Researcher: The target is a bacterial heavy-metal-associated domain-containing protein.

Target sequence: MEKRIRIRGMSCQHCVAAVRKALEGLKGLSRVQVDLEKGEASFDLGEGGSMDQVRRAVGEAGYQVET

Starting binder sequence: NRIVERLKRKVERKKNLPPADVAQAMGDIFFALNDPKYASEYKEIYDIAEEFKKSLTPEKVEAVREIFEKRRRFLARHGDDTKAYENGLEFLSQ

Predicted structure:
């Protein structure tokens, strides 16, 4: 199931790389894309994945999911 | 077009916003200070950081430090360059 999130505090390629790594480390996520200009990340959420894990991983990377 | 002008505008837009926005602007400053292509402008960029910090409440400075520490730890876990955030943390602790 495709999900799209907005991430506060993401303004540069270093931020994009960190957020991508945080999300790519999670089970159940695939096709992770991070759009710097929109401040958004998108991904397919499948078995074993949850939005709580996504929010936690982004938070541990030092960013904040909006929405 | 100059990095100094870009950073001044970002600071002005962000200084009265929540800590996540402030951390974005302060982070861009310290990434610029870690980038050798801006070496001739480091004094001006550091002056921007000093004025920006003066405009923040102690609570906001501490919230930004916490964000920088999380980012530093995350980068360190992944073997990535942590120097911009290390320097930012030292600056914010002064």
């Amino acid at each position: 199931m495709e999900k799209r999130i907005r991430i506060r505090g993401m303004s540069c390629q270093h931020c994009v790389a960190a957020v991508r790594k945080a999300l790519e480390g999670l089970k159940g996520l695939s096709r992770v894309q991070v759009d710097l200009e929109k401040g958004e990340a998108s991904f397919d959420l499948g078995e074993g994945g949850s939005m709580d894990q996504v929010r936690r991983a982004v938070g541990e990377a030092g960013y904040q999911v909006e929405t | 077009n100059r990095i100094v002008e870009r950073l001044k505008r970002k600071v002005e837009r962000k200084k009265n916003l929540p800590p996540a926005d402030v951390a974005q602007a302060m982070g861009d400053i310290f990434f610029a200070l870690n980038d050798p292509k801006y070496a001739s402008e480091y004094k001006e960029i550091y002056d921007i950081a000093e004025e920006f910090k003066k405009s923040l409440t102690p609570e906001k400075v501490e919230a930004v430090r916490e964000i920088f520490e999380k980012r530093r730890r995350f980068l360190a876990r992944h073997g990535d360059d942590t120097k911009a955030y290390e320097n930012g943390l030292e600056f914010l602790s002064q």

Modeller: Every structure and outcome here comes from computational prediction, not from an assay.

Researcher: The first candidate is K70->A. The binder's K70, in helix 4, rests against the target's G62. Is predicted binding impaired?

Modeller: No, it's preserved. A70 only grazes the target's E60, A61 and G62, so the lysine's contact seems dispensable. With no gain, the starting design remains the parent, the design that each new mutation is made on and compared with.

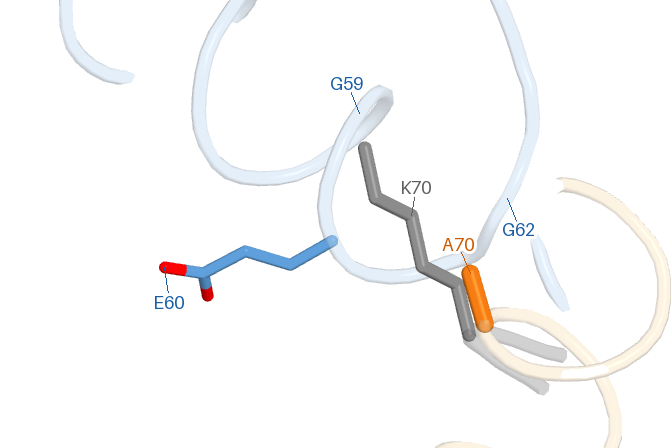
K70->A near the target's G59, E60 and G62, with the old side chain gray, the new one orange and target residues blue. Throughout, dashed lines are the polar contacts of just the one model drawn; a bond that most other predictions lack is treated as absent in the text.

Researcher: The binder's F74, also in helix 4, packs against the target's A18, K21, A22 and A61. Is F74->M an upgrade over the parent?

Modeller: No, it's a large predicted downgrade. The complex can no longer be modelled with confidence, so there are no new contacts to describe. Methionine is hydrophobic too, but this alanine-rich patch probably needs a broad, rigid ring.

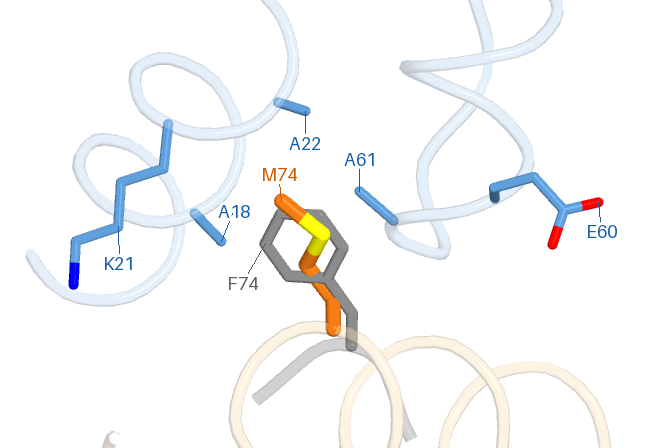
F74->M with the target's A18, K21, A22, E60 and A61.

Researcher: In binder helix 2, F31 lies against the target's H14. Would the F31->S variant bind better or worse than the parent?

Modeller: Worse, in the prediction. S31 makes no consistent contact with the target. Serine is probably too short to reach the histidine that the ring covers.

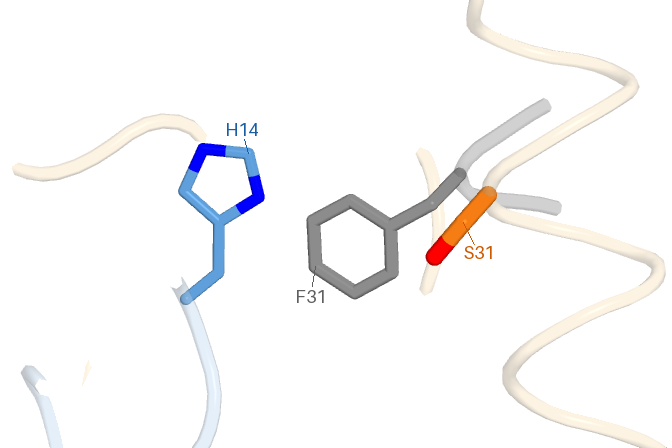
F31->S beside the target's H14.

Researcher: Back to the binder's K70, which touches the target's G62. Is binding preserved, improved or reduced following K70->Q?

Modeller: It's predicted to be reduced. Q70 just brushes the target's G59, E60 and G62. Loss of the positive charge can't be the whole reason, since alanine is tolerated, and the contacts don't explain the difference.

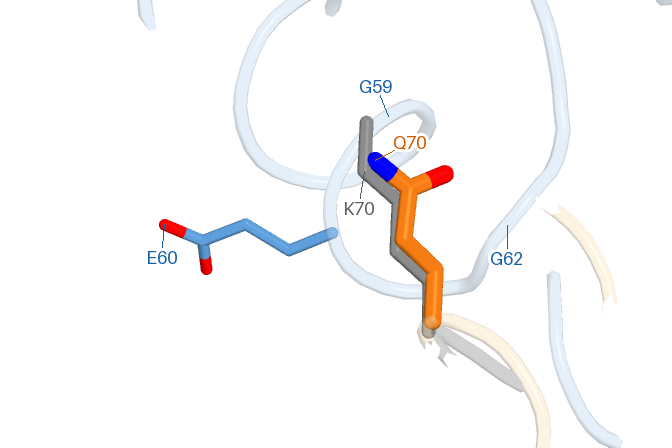
K70->Q near the target's G59, E60 and G62.

Researcher: Q24, in binder helix 2, packs against the target's loop residues G9 and S11. Could Q24->R cost the binder some of its grip?

Modeller: Yes, the modelled grip loosens greatly. R24 touches the same residues, so no lost contact accounts for it. A long, charged side chain may be hard to accommodate so close to the loop.

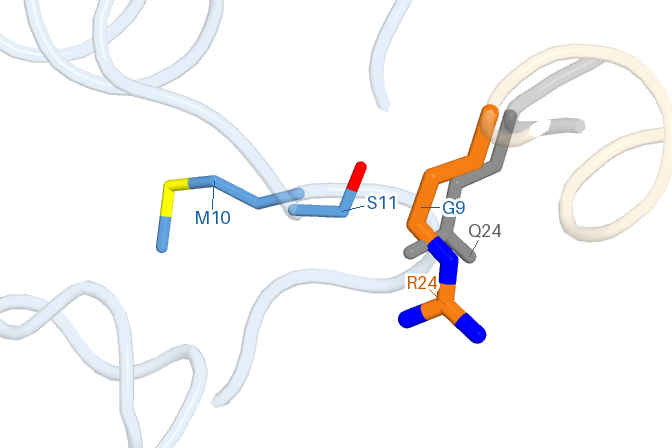
Q24->R with the target's G9, M10 and S11.

Researcher: Take the same glutamine, against the target's G9 and S11. Is binding impaired by Q24->A?

Modeller: Not at all; predicted binding is enhanced. A24 packs on G9 and makes a backbone hydrogen bond with S11, while the binder's D21 adds packing against the target's R8. A small side chain probably lets the helix settle closer to the loop, which also fits arginine's poor showing. This candidate becomes the parent.

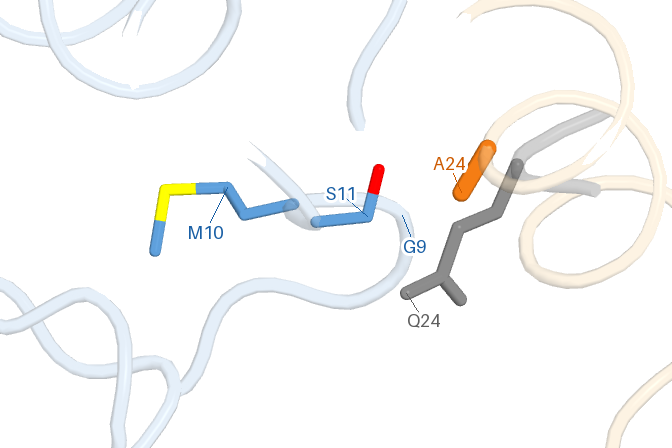
Q24->A with the target's G9, M10 and S11.

Researcher: One helical turn earlier, the binder's A20 touches the target's R8. Is A20->K an upgrade?

Modeller: No, the prediction makes it a downgrade. K20 reaches the target's Y63 and Q64 as well as R8, but touching more isn't enough. Placing a positive charge beside that arginine probably outweighs the added packing.

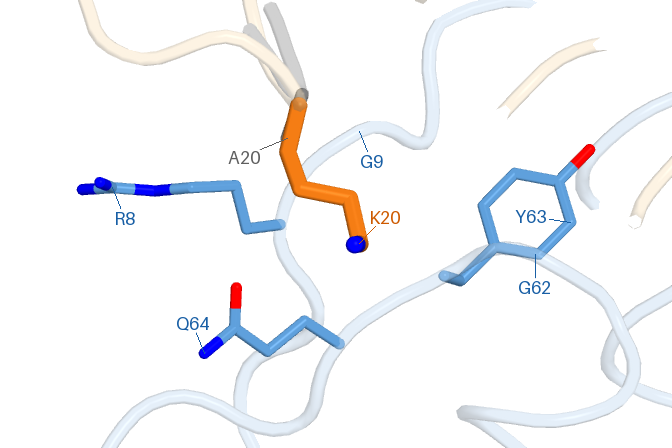
A20->K among the target's R8, G9, G62, Y63 and Q64.

Researcher: The parent still has F31 against the target's H14. Would F31->H bind better or worse?

Modeller: Better, as modelled. H31 packs against H14 too. Histidine keeps a flat aromatic ring while adding polarity, which may suit a histidine partner, though no new hydrogen bond appears. The mutation is carried forward alongside A24.

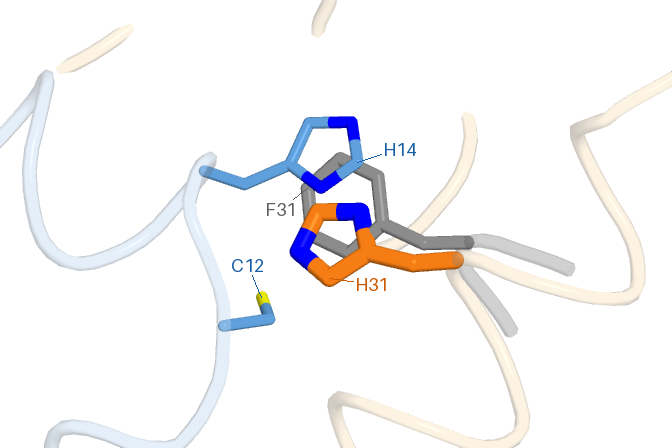
F31->H beside the target's C12 and H14.

Researcher: Now H31->N replaces that new ring against the target's H14. Is binding preserved, improved or reduced?

Modeller: Reduced, according to the prediction. N31 still touches H14, but the binder's R71 loses a hydrogen bond that it makes in the parent to the backbone of the target's G9. Asparagine is polar like histidine, so taken with the serine result, this suggests that the ring matters. H31 stays.

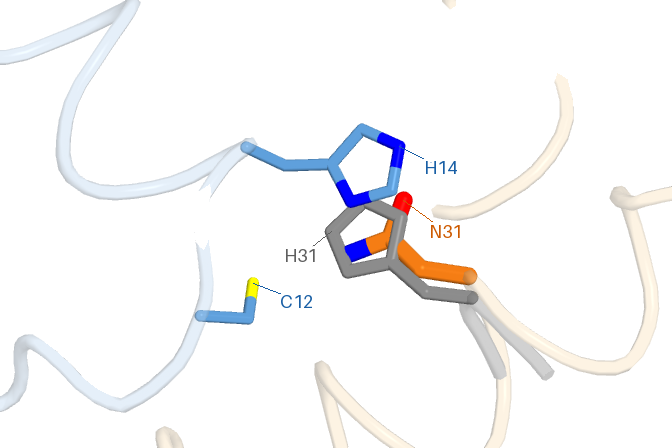
H31->N beside the target's C12 and H14.

Researcher: The binder's A20 still contacts just the target's R8. Could A20->I loosen the grip?

Modeller: No, the predicted grip tightens. I20 packs against the target's R8, G9, Y63 and Q64, and the binder's D28 gains packing on the target's S11. Isoleucine seems to fill the space between these target loops without bringing lysine's charge. The parent now carries I20, A24 and H31.

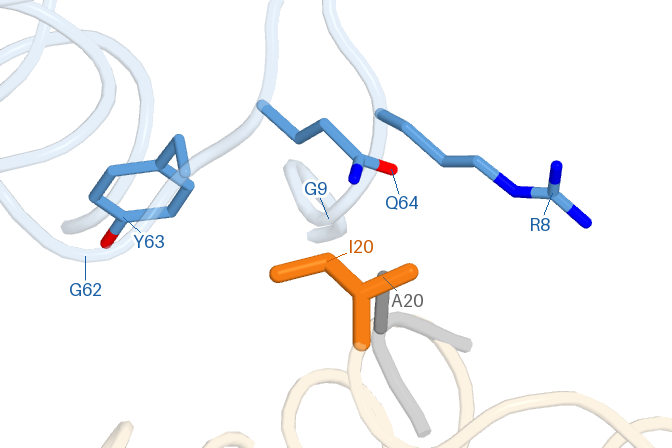
A20->I among the target's R8, G9, G62, Y63 and Q64.

Researcher: Next door, the binder's D21 packs against the target's R8 and forms a salt bridge with it. Is binding impaired by D21->Y?

Modeller: No, it's predicted to be preserved. Y21 keeps the packing, although the salt bridge goes, as does the hydrogen bond from the binder's R71 to the target's G9. An aromatic ring against arginine may make up for those losses. The parent keeps D21.

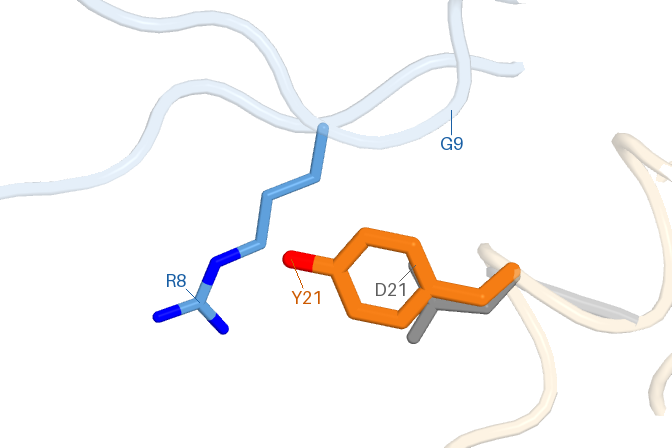
D21->Y near the target's R8 and G9.

Researcher: Y85, in binder helix 5, only skims the target's Y63. Is Y85->I an upgrade?

Modeller: No, it's a downgrade in the model. I85 has no lasting contact with the target, but losing so faint a touch hardly explains the result. The tyrosine may help support the binder's own fold.

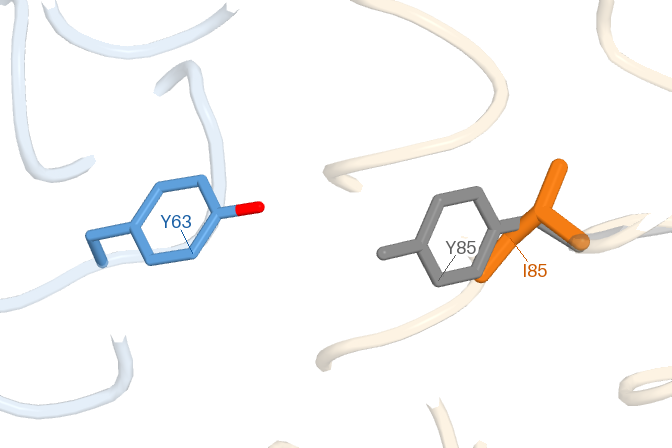
Y85->I near the target's Y63.

Researcher: The binder's I20 sits against the target's R8, G9, Y63 and Q64. Would I20->T bind better or worse than the parent?

Modeller: It's expected to bind worse. T20 keeps the R8 contact and hydrogen-bonds to Q64, but gives up packing on G9 and Y63. Threonine is branched like isoleucine, yet smaller and polar, and its hydrogen bond apparently doesn't repay the lost hydrophobic surface.

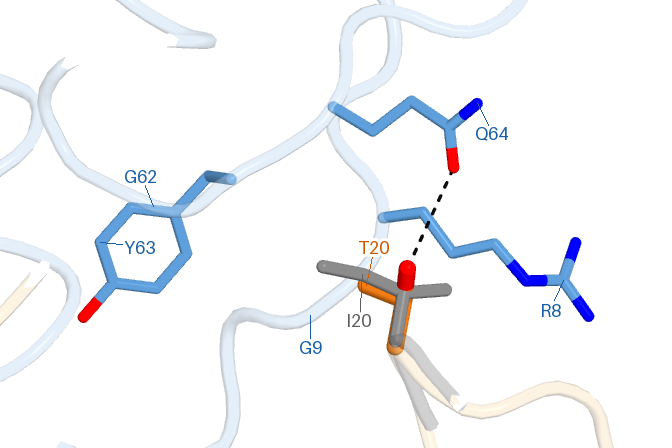
I20->T among the target's R8, G9, G62, Y63 and Q64.

Researcher: D21->R swaps out the binder aspartate that pairs with the target's R8. Is binding preserved, improved or reduced?

Modeller: Computed binding is reduced. R21 puts a positive charge close to R8, and the binder's D28 stops packing on the target's S11. Since neutral tyrosine is tolerated here, repulsion is a likelier cause than the missing salt bridge alone.

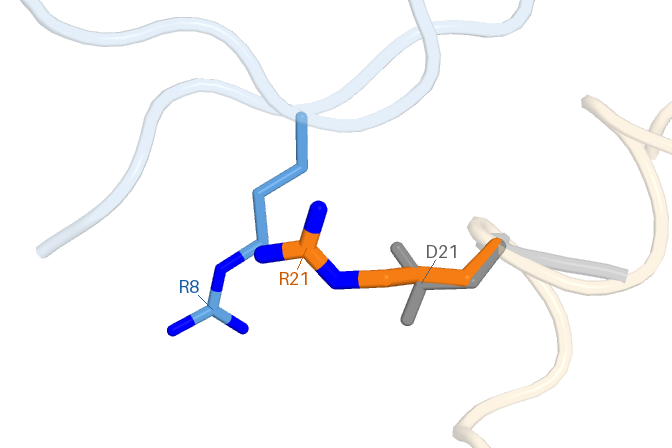
D21->R beside the target's R8.

Researcher: N1, in the loop at the binder's very start, makes no regular contact with the target. Could N1->S cost any grip?

Modeller: No, the modelled grip stays as before. S1 doesn't engage the target either. The packing of the binder's D28 on the target's S11 drops out here too, which suggests that it matters little by itself. The parent is unchanged.

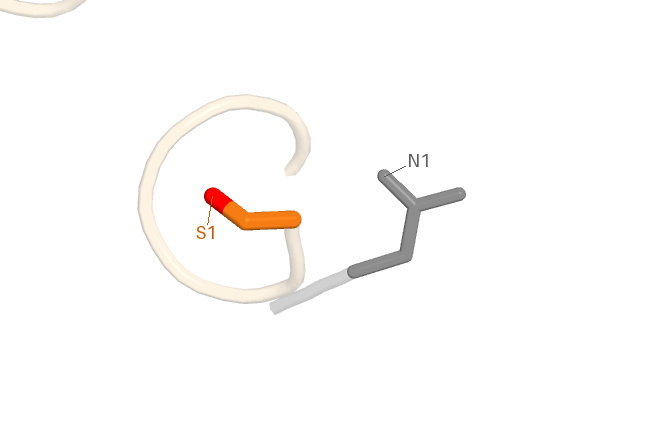
N1->S, with no target residue close enough to be drawn.

Researcher: Return to the binder's F74, against the target's A18, K21, A22 and A61. Is binding impaired by F74->Y?

Modeller: Yes, severely impaired in the prediction. Y74 still packs on A18, A22 and A61 and gains a hydrogen bond to the backbone of A22, but loses K21. The added hydroxyl may shift the ring or be costly to bury. Together with methionine, this points to a site that is particular about both shape and polarity.

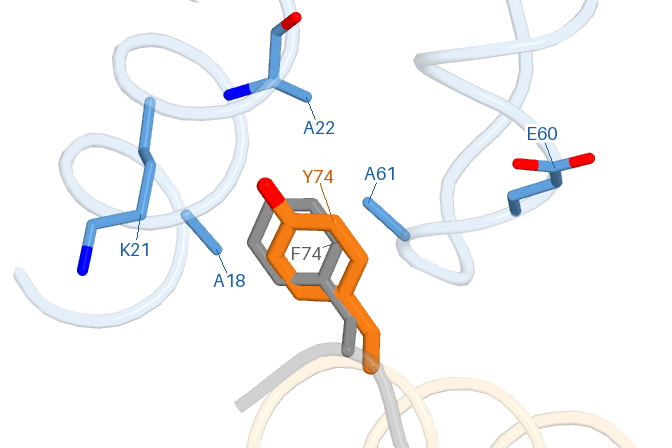
F74->Y with the target's A18, K21, A22, E60 and A61.

Researcher: In binder helix 4, R71 hydrogen-bonds to the backbone of the target's G9 and G62, and packs on G62 and Y63. Is R71->S an upgrade?

Modeller: No, it's predicted to be a steep downgrade. S71 trades all of that for a hydrogen bond to the backbone of the target's A61, and the binder's K10 loses its bond to the backbone of the target's S11. Arginine's length and multiple hydrogen-bond donors probably let it bridge both target loops, which serine can't do.

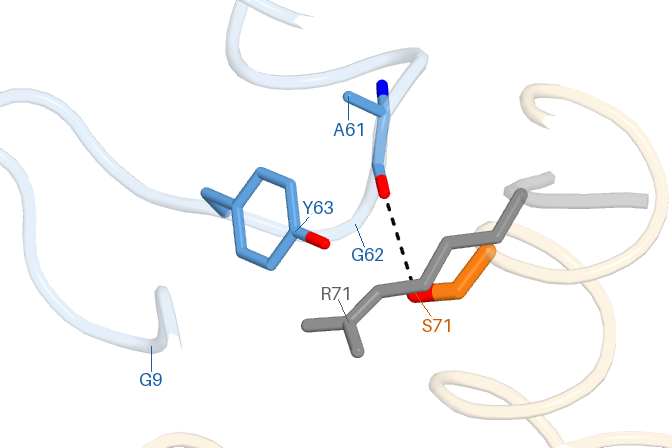
R71->S with the target's G9, A61, G62 and Y63.

Researcher: In the current parent, K70 only brushes the target's G59, E60, A61 and G62. Would K70->R bind better or worse?

Modeller: Neither; the prediction is about the same. R70 keeps the charge and makes the same glancing contacts, as fits a position at the edge of the interface. K70 stays.

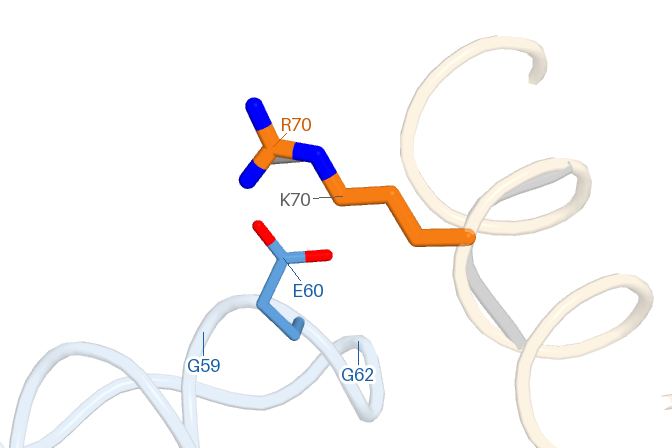
K70->R near the target's G59, E60 and G62.

Researcher: What about I20->K, replacing the binder isoleucine that packs on the target's R8, G9, Y63 and Q64? Is binding preserved, improved or reduced?

Modeller: It's greatly reduced in the model. K20 touches R8, Y63 and Q64 but not G9, and new packing of the binder's D28 on the target's C12 doesn't rescue it. Lysine again brings a positive charge near R8, and this time it also displaces a well-fitting hydrophobic residue, which probably explains the larger drop.

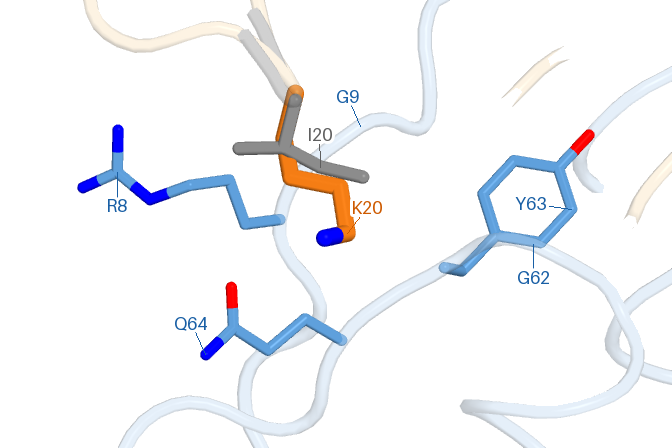
I20->K among the target's R8, G9, G62, Y63 and Q64.

Researcher: Which design comes out best overall?

Modeller: The one combining A20->I, Q24->A and F31->H, all in helix 2. It's predicted to bind far better than the starting design, and its interface is modelled with confidence.

Final binder sequence: NRIVERLKRKVERKKNLPPIDVAAAMGDIFHALNDPKYASEYKEIYDIAEEFKKSLTPEKVEAVREIFEKRRRFLARHGDDTKAYENGLEFLSQ

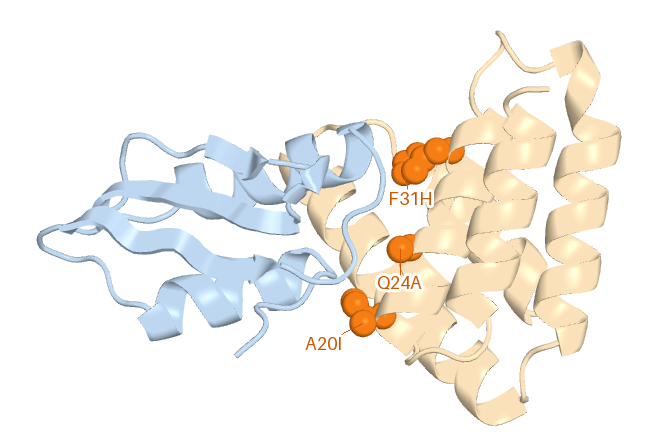
The whole final complex, with the target pale blue, the binder pale orange and the side chains that differ from the start as orange spheres.

Researcher: What does this target want from a binder?

Modeller: Along binder helix 2, the predictions favor a hydrophobic isoleucine at 20 between the target's R8 and Y63, a small alanine at 24 against its G9 and S11, and a ring at 31, preferably histidine, against its H14. Position 21 can face the target's R8 with either aspartate or tyrosine.

On helix 4, they favor keeping R71 to bond with the backbone of the target's G9 and G62, and F74 to cover its A18, K21, A22 and A61. The binder's K10 and D28 also hydrogen-bond to the target's S11, and its H78 and D80 meet the target's K21 through packing and a salt bridge, though no candidate mutates these.

The predictions argue against positive charge at binder positions 20 and 21, threonine at 20, arginine at 24, and serine or asparagine at 31. Shortening R71 to serine or exchanging F74, even for methionine or tyrosine, carries a heavy predicted cost. Peripheral positions offer no gain in these candidates, and Q70 and I85 are best avoided. Throughout, the predictions favor side chains that match the local size and charge over those that merely add a contact or a hydrogen bond.